Target, the molybdopterin synthase sulfur carrier subunit from Chloroflexota: MTTVHVRLYAGLQDMIGARDIDMDLPAGATVARLREQLGQQYPVVQAFLPVLVCAVDEEYVPNEHVLREGDRVALIPPVSGGR
Starting binder, an antibody Fv (heavy chain VH, light chain VL): VH: QVQLPESGPRLVKPSETLSLTCSVSGESSSLSIIFWTWIRQHPGKGLEWIGNIVVPPHRRYSPSLKTRLTISIDTSKNQFYLRLNSATAADTAVYYCARLLYELDPDGNLIYAIDVWGQGTTVTVSS VL: DIVMTQSPLSLPVTPGEPASISCRSSQSLLDSNGVSYLDWYLQKPGQSPQLLIYLASNRASGVPDRFSGSGSGTYFTLKISRVEAEDVGVYYCMQTLDYNLTFGQGTKVEIK

Predicted starting complex, target first:
């Protein structure tokens, strides 16, 4: 079991009702699993899941990136004008 | 009509820091993620991606430059920056800022490309 | 990093004739939805690069219809149906599947 700290930006904050959430993932889980589990826990964000950019330690990471205990994950959605 | 003029010193001494500014102007109304990007072109050579930054500030750097490279952004000034430490003659190039646009239109069609390039600025690293 | 290899590196052309440039990637550029993450750019002499084709086959706004892109996975082609004098310059493919973006070496197109 791996716990990560997820920071939510822009409309994701409004849809989920939090700026930060903790997520418990199976050991060895990737960013792809995080996206899947996020959509299961918060069905309202399902449409955004394919287009979110995920970052760890100030760097974008691909879906294959393996998450570690205590990682700080940022989820960055599309915004008006991309700013 | 987004514009991306580059600015900064055109001559840099070896071992000093190469610093450039990209000033962003113009409007976009579409929902997108924009990767504010630096690209360079060595004399007589092809294009090389350096790195980019999105807002809120998260970055990706070329592995070959990562240890010397800092990209930052100031959204209040509509500017993003390149800092390349410990410059050598191998860093002599034309430097471009660029807008890598990731956009999903209402019909679900994807745009993912560098749609706007700056005019480029030549930086020479020499004693 | 994904290596992008262009062929030919130099392409002398006669105006009015067709031209073709190929680009190969060291690994597939397909995502799970069948979209290939390959762009084409043209750098005219003395100018910044400009987008021609995105996602393998989509023409960017303002690009003449004599330009077309095709291919999928690891092999891509840019075609110019009838070359014009204004088409001279260096053509680059670029992949965007990996966040570490990489360009081909460029193909210099010039009038014979």
């Amino acid at each position: 079991m791996t716990t990560v700290h997820v920071r939510l930006y822009a409309g994701l904050q409004d849809m989920i009702g939090a700026r930060d959430i903790d997520m418990d993932l199976p050991a060895g889980a990737t960013v792809a699993r995080l996206r899947e589990q996020l959509g299961q826990q918060y069905p309202v964000v399902q449409a955004f899941l394919p287009v979110l950019v995920c970052a760890v330690d100030e760097e974008y990471v691909p879906n294959e990136h393996v998450l570690r205990e205590g990682d700080r994950v940022a989820l960055i959605p599309p915004v008006s004008g991309g700013r | 009509q987004v514009q991306l003029p580059e600015s900064g010193p055109r001559l840099v001494k070896p071992s000093e820091t190469l610093s450039l500014t990209c000033s962003v102007s113009g409007e976009s109304s579409s929902l997108s993620i924009i990767f504010w990007t630096w690209i360079r072109q060595h004399p007589g050579k092809g294009l090389e991606w350096i790195g980019n930054i999105v807002v809120p500030p998260h970055r990706r750097y070329s592995p070959s430059l990562k240890t010397r490279l800092t990209i930052s952004i100031d959204t209040s000034k509509n500017q993003f920056y390149l800092r390349l430490n410990s410059a050598t003659a191998a860093d002599t190039a034309v430097y471009y800022c660029a807008r890598l646009l990731y956009e999903l239109d209402p019909d679900g069609n994807l745009i993912y490309a560098i749609d706007v390039w700056g005019q480029g600025t030549t930086v020479t690293v020499s004693s | 990093d994904i290596v992008m290899t262009q062929s030919p590196l130099s392409l002398p052309v006669t105006p009015g004739e067709p031209a073709s440039i190929s680009c190969r990637s060291s690994q597939s550029l397909l995502d799970s939805n069948g979209v290939s993450y390959l762009d084409w750019y043209l750098q005219k002499p003395g100018q910044s690069p400009q987008l021609l084709i995105y996602l393998a086959s989509n023409r960017a706004s303002g690009v003449p219809d004599r330009f077309s892109g095709s291919g999928s996975g690891t092999y891509f082609t840019l075609k110019i149906s009838r070359v014009e004098a204004e088409d001279v310059g260096v053509y680059y493919c670029m992949q965007t599947l990996d966040y570490n973006l990489t360009f081909g070496q460029g193909t210099k197109v010039e009038i014979k």

The target belongs to a family of small proteins that carry sulfur at a C-terminal glycine pair. Residues are numbered sequentially along each chain shown. The site combines a greasy strand surface (target Y9, V53, A55, A74, I76), a helical patch (A47, P50, V51), an acidic and aromatic loop (E58, E59, Y60, V61, P62) and the tail that begins P77, P78, V79.

In the starting design the heavy chain does most of the work. Heavy I33 and F35 rest on target V53, P77, P78 and Y60; heavy H58 covers A55, E58, A74 and I76; heavy R60 and K66 form salt bridges with target E59. From the light chain, Y99 lies against target Y60, V61 and P62. Structures and effects alike are computed, not measured: each effect comes from comparing the interface scores a structure prediction model gives before and after a change.

Step 1 makes the change Y102F in heavy CDR-H3. In the starting design, Y102 sits against target V51. The variant scores below the incumbent, which stays as it is. The model gives F102 no reliable placement. The change removes only a hydroxyl group, and the contacts do not explain why that should cost anything.

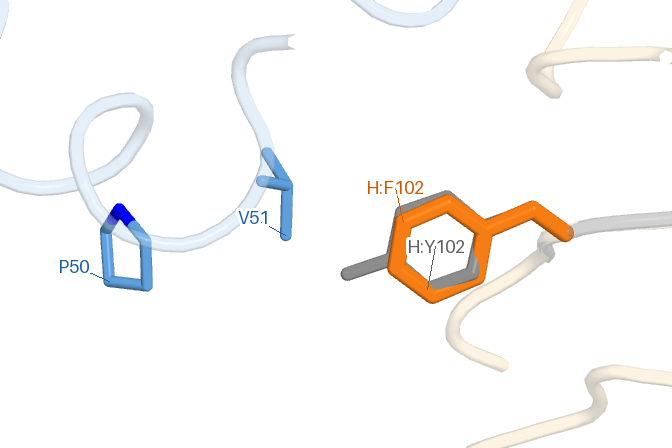
Heavy Y102F, with the old side chain in gray, the new one in orange and target P50 and V51 in blue. In every panel, a dashed line is a polar contact in that particular model; the description keeps to bonds found in a majority of the models.

Step 2 combines three changes in heavy CDR-H2: V55E, P56S and R59L. V55 only grazes target I76 and R83, P56 packs against Y9 and I76, and R59 pairs through its backbone with the backbones of E58 and Y60. Computed binding goes down, and the incumbent is kept. No new contacts can be read with confidence. Losing the nonpolar P56 surface may contribute, but the three changes cannot be separated.

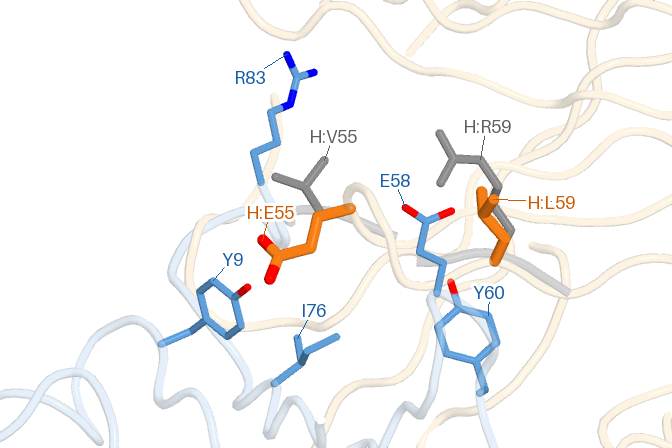
Heavy V55E and R59L, drawn with target Y9, E58, Y60, I76 and R83.

Step 3 turns to heavy CDR-H1 with L31Y. L31 covers target V79 and S80 in the tail. The tyrosine is inferior by the score, so leucine remains. Its position is not reliably modelled; the larger, more polar side chain may simply suit this spot less well.

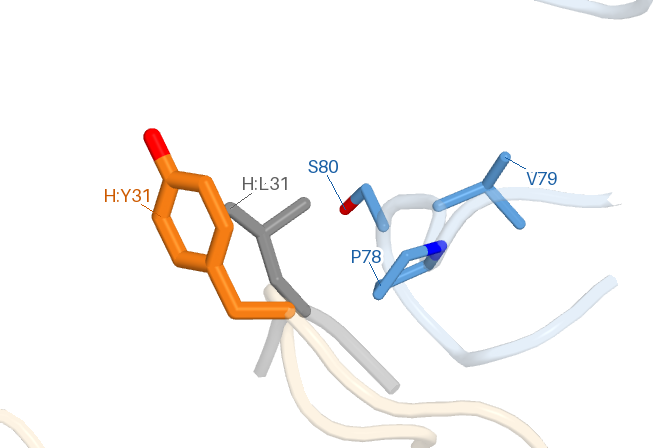
Heavy L31Y beside target P78, V79 and S80.

Step 4 is G26K, also in heavy CDR-H1, where the glycine has no steady contact with the target. The change is expected to hurt, and G26 stays in the incumbent. The lysine has no dependable pose. It brings bulk and charge to a position that had no side chain, though no contact shows how that matters.

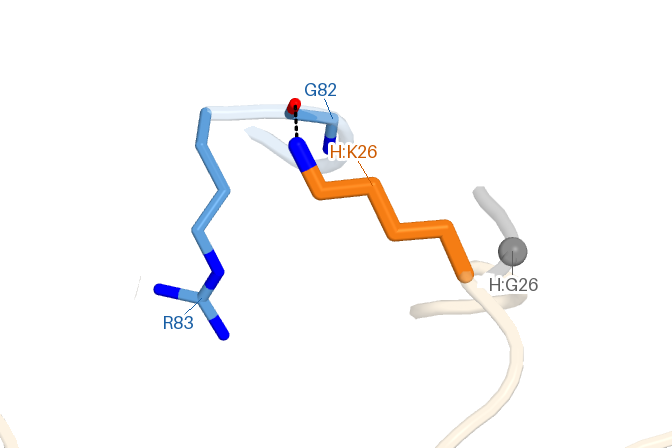
Heavy G26K, with target G82 and R83 drawn.

Step 5 trims one carbon from heavy CDR-H2 with I53V. I53 makes no steady contact with the target. The valine version scores below the incumbent and is not carried forward. Its pose is uncertain too, and the contacts offer no explanation.

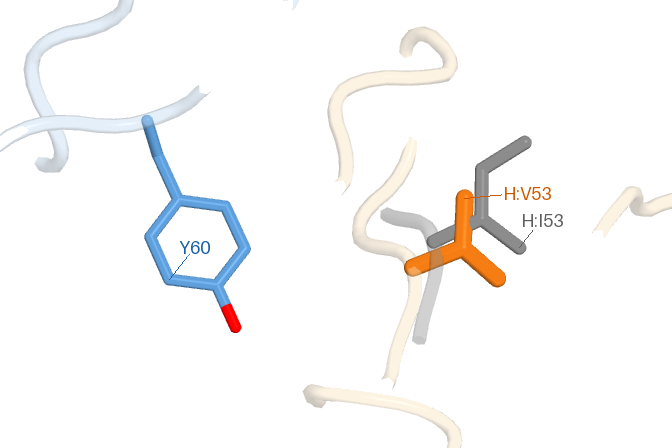
Heavy I53V, with target Y60 drawn.

Step 6 joins heavy S32L, heavy N52H and light Y99P. S32 bonds through its backbone to the backbone of target V79 and through its side chain to the backbone of G82; N52 packs on Y60; light Y99 lies on Y60, V61 and P62. Together the changes lower the computed binding, and none is kept. The model does not settle on an interface. Leucine cannot replace the serine side chain's hydrogen bond, and proline gives up an aromatic ring, but the share of each is unknown.

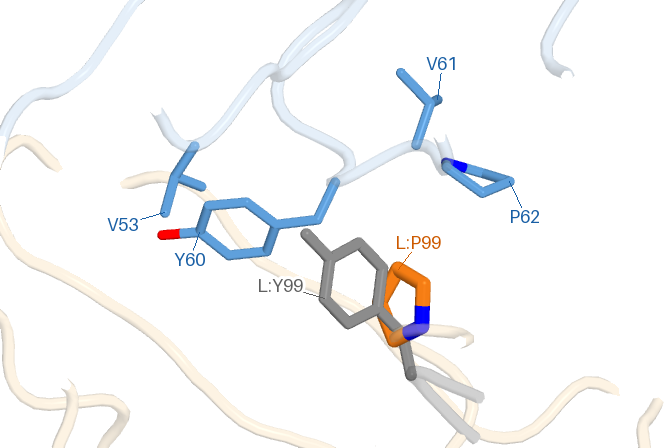
Light Y99P, with target V53, Y60, V61 and P62.

Step 7 tries heavy G26Q, heavy F35L and light Y99V together. G26 has no steady target contact, while heavy F35 and light Y99 both pack on target Y60. This combination is also inferior by the score, and the incumbent is unchanged. The new side chains cannot be placed reliably. Two aromatic rings facing Y60 are lost at once, a plausible but unisolated cause.

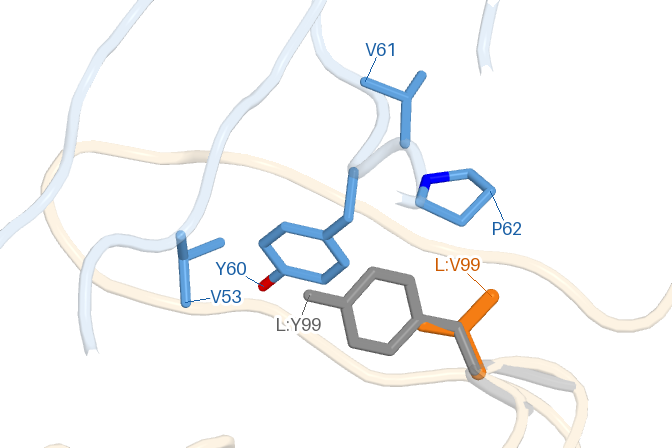
Light Y99V, with target V53, Y60, V61 and P62.

Step 8 is H58Y in heavy CDR-H2. H58 packs on target A55, E58, A74 and I76. Computed binding goes up, and the Y58 design becomes the incumbent. Y58 keeps A55, E58 and I76, gives up A74 and adds Y60. The pose shifts as well: heavy I33 reaches I76, and heavy Y102 gains V53 and a side-chain hydrogen bond to the backbone of V51, while the backbone bonds of heavy S30 and S32 to the tail disappear. The larger aromatic side chain probably suits this mostly nonpolar patch better.

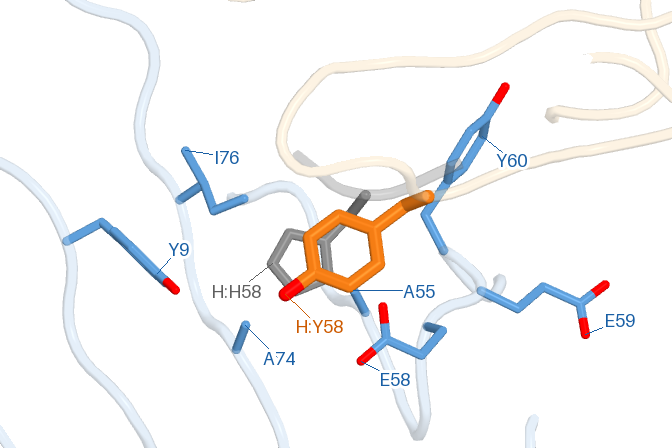
Heavy H58Y among target Y9, A55, E58, E59, Y60, A74 and I76.

Step 9 places a charge in heavy CDR-H3 with P106K. P106 has no steady target contact. The score is essentially level with the incumbent's, and the change is not adopted. K106 finds no steady contact either, and light D31 no longer packs on target P50. A residue that does not engage the target would be expected to matter little.

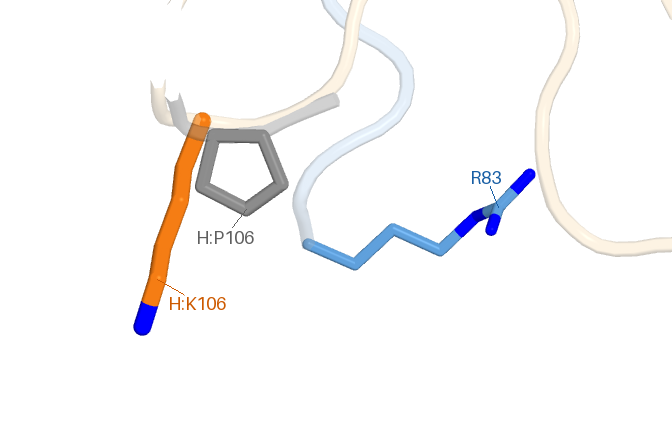
Heavy P106K, with target R83 drawn.

Step 10 changes heavy CDR-H2 with R60L. R60 forms a salt bridge with target E59, hydrogen-bonds through its side chain to the backbone of Y60 and packs on Y60. The leucine version scores far below the incumbent, so arginine stays. No confident interface is modelled. The likely reason is charge: leucine cannot pair with E59.

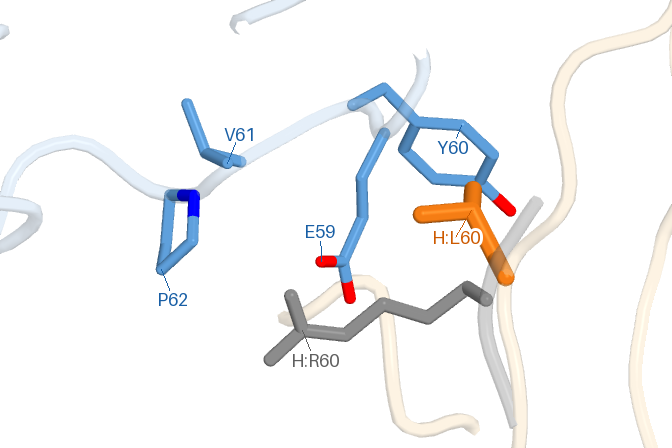
Heavy R60L, with target E59, Y60, V61 and P62.

Step 11 moves to light CDR-L1 with Y37K. Y37 makes only marginal contact with target P50 and V51. Predicted binding is practically unchanged, and the incumbent keeps its tyrosine. K37 has no steady target contact. In heavy CDR-H3, Y102 trades V51 for P77 and a backbone bond to V79, so contacts are rearranged with no clear net effect.

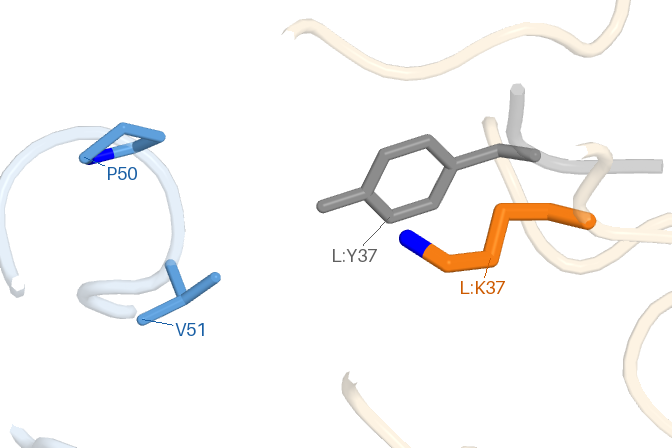
Light Y37K, with target P50 and V51.

Step 12 tests F35L alone in heavy CDR-H1. F35 packs on target Y60. The change is expected to hurt badly, and it is rejected. L35 gets no trustworthy pose. Leucine is nonpolar too, so the missing aromatic ring against Y60 is the probable reason.

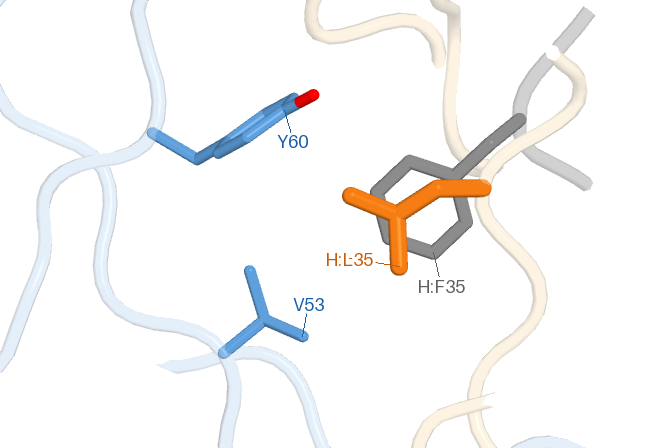
Heavy F35L, with target V53 and Y60.

Step 13 combines heavy F35M, heavy Y58L and light Y37I. F35 packs on target Y60, Y58 spans A55, E58, Y60 and I76, and light Y37 barely reaches P50 and V51. The trio is far inferior by the score, and the incumbent stands. Its interface is not confidently modelled. All three changes remove aromatic rings, which fits the loss without showing which one matters most.

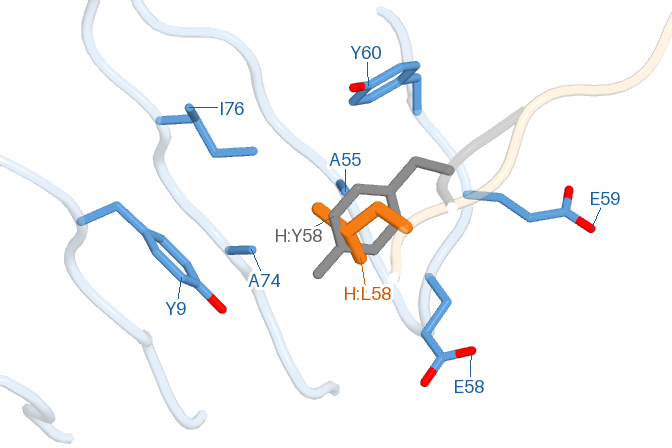
Heavy Y58L, with target Y9, A55, E58, E59, Y60, A74 and I76.

Step 14 brings together three heavy-chain changes: V54T and Y58F in CDR-H2, and Y102F in CDR-H3. V54 packs on target Y60; Y58 covers A55, E58, Y60 and I76; Y102 touches V51, V53 and P78 and hydrogen-bonds through its side chain to the backbone of V51. Computed binding rises sharply, and all three are carried into the new incumbent. F58 keeps its predecessor's contacts and adds A74. F102 settles on V53, P77 and P78, while T54 has no steady contact. Two less polar rings on a greasy surface may help, but the gain belongs to the set. Y102F alone scored worse in the starting design, so its effect may depend on its surroundings.

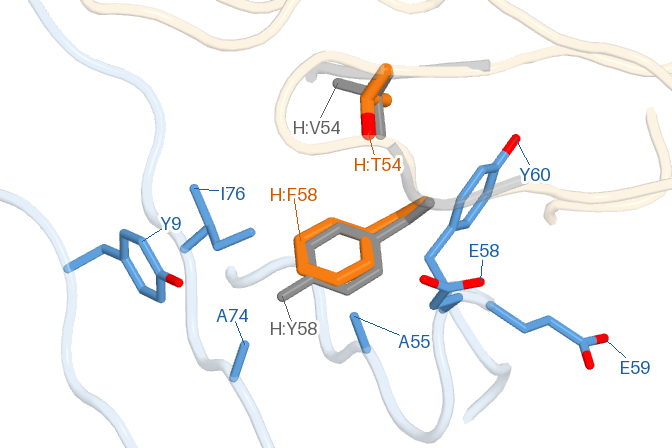
Heavy V54T and Y58F, with target Y9, A55, E58, E59, Y60, A74 and I76.

Step 15 is Y99M in light CDR-L3. Y99 packs on target Y60, V61 and P62. The methionine design scores above the incumbent and replaces it. M99 holds Y60 and V61 but lets go of P62. Nearby, heavy T54 now packs on Y60 and hydrogen-bonds to it, while heavy N52 loses its own contacts there. A long, flexible, nonpolar side chain may suit this edge of the site.

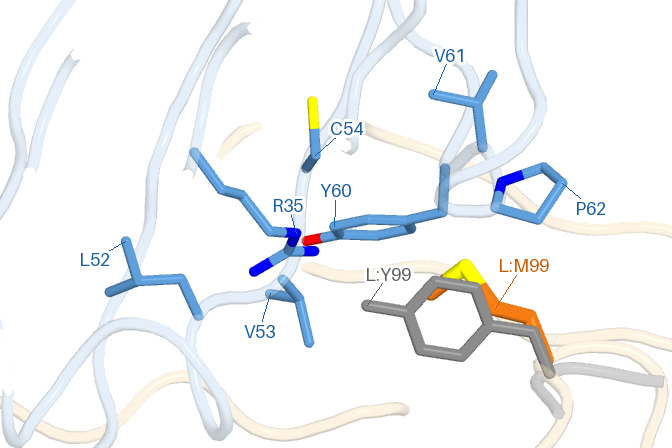
Light Y99M, with target R35, L52, V53, C54, Y60, V61 and P62.

Step 16 makes the change L101P in the same light loop. L101 has no steady target contact. Predicted binding falls steeply, and leucine is retained. P101 does not touch the target steadily either, so the harm is probably indirect, perhaps because proline restricts the loop's backbone.

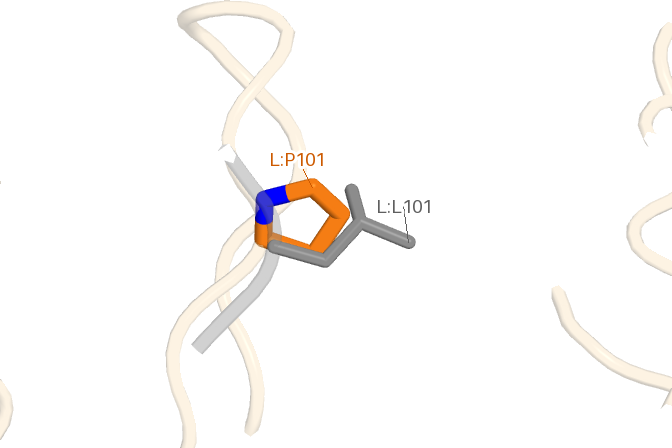
Light L101P, with no target residue close enough to be drawn.

Step 17 adds one methyl group in heavy CDR-H1 with S30T. S30 just brushes target G81. The variant is much inferior by the score, and serine stays. T30 brushes G81 in the same way, so the contacts do not account for the size of the drop.

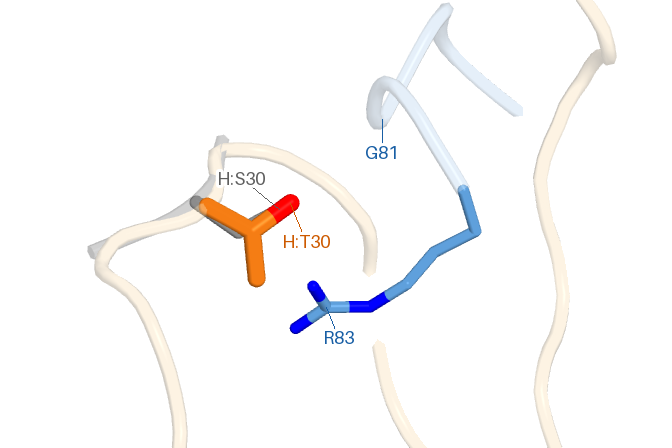
Heavy S30T, with target G81 and R83.

Step 18 returns to heavy CDR-H3 with F102N. F102 packs on target V53, P77 and P78. The change scores far below the incumbent and is not adopted. N102 turns to V51, packing on it and hydrogen-bonding through its side chain to its backbone. The pose shifts, and heavy T54 loses its bond to Y60. A small polar side chain probably cannot replace the nonpolar cover that phenylalanine gives.

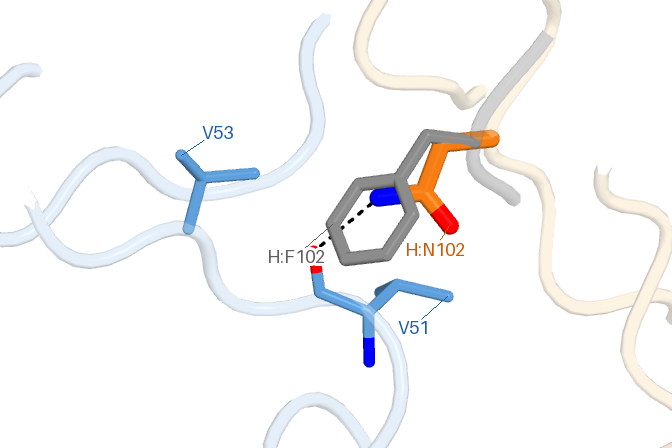
Heavy F102N, with target V51 and V53.

The best design overall is the one from step 15. It differs from the start by heavy V54T, H58F and Y102F and light Y99M, and its computed binding is far above the starting design's.

Final design: VH: QVQLPESGPRLVKPSETLSLTCSVSGESSSLSIIFWTWIRQHPGKGLEWIGNITVPPFRRYSPSLKTRLTISIDTSKNQFYLRLNSATAADTAVYYCARLLFELDPDGNLIYAIDVWGQGTTVTVSS VL: DIVMTQSPLSLPVTPGEPASISCRSSQSLLDSNGVSYLDWYLQKPGQSPQLLIYLASNRASGVPDRFSGSGSGTYFTLKISRVEAEDVGVYYCMQTLDMNLTFGQGTKVEIK

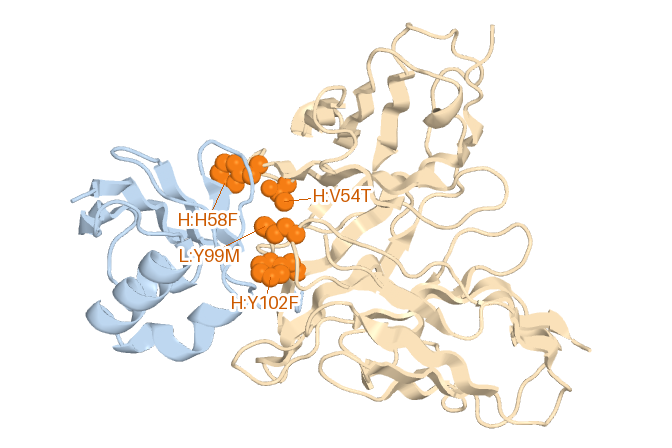
The whole final complex, with the target in pale blue, the binder in pale orange and the side chains that differ from the start as orange spheres.

The predictions favor a binder that meets this target with aromatic and nonpolar side chains, framed by a few well-placed charges. Heavy 58 is best filled by an aromatic residue over A55, Y60 and I76: tyrosine improves on histidine, and phenylalanine is part of the strongest combination. Heavy 35 needs phenylalanine against Y60, since leucine alone is far worse. Heavy 60 calls for arginine, which answers the negative charge of E59.

Heavy 102 depends on context. Phenylalanine loses to tyrosine in the starting design, yet belongs to the best one, where asparagine is a poor substitute. At light 99, methionine beats tyrosine; proline and valine appear only in losing combinations, so their own effects remain open. Threonine at heavy 54 ends up bonded to Y60, but its separate value is untested.

The predictions also advise against proline at light 101, threonine at heavy 30, tyrosine at heavy 31, lysine at heavy 26 and valine at heavy 53, even where contacts offer no reason. Heavy 106 and light 37 each tolerate lysine without clear gain, so they look like poor places to seek improvement through added charge.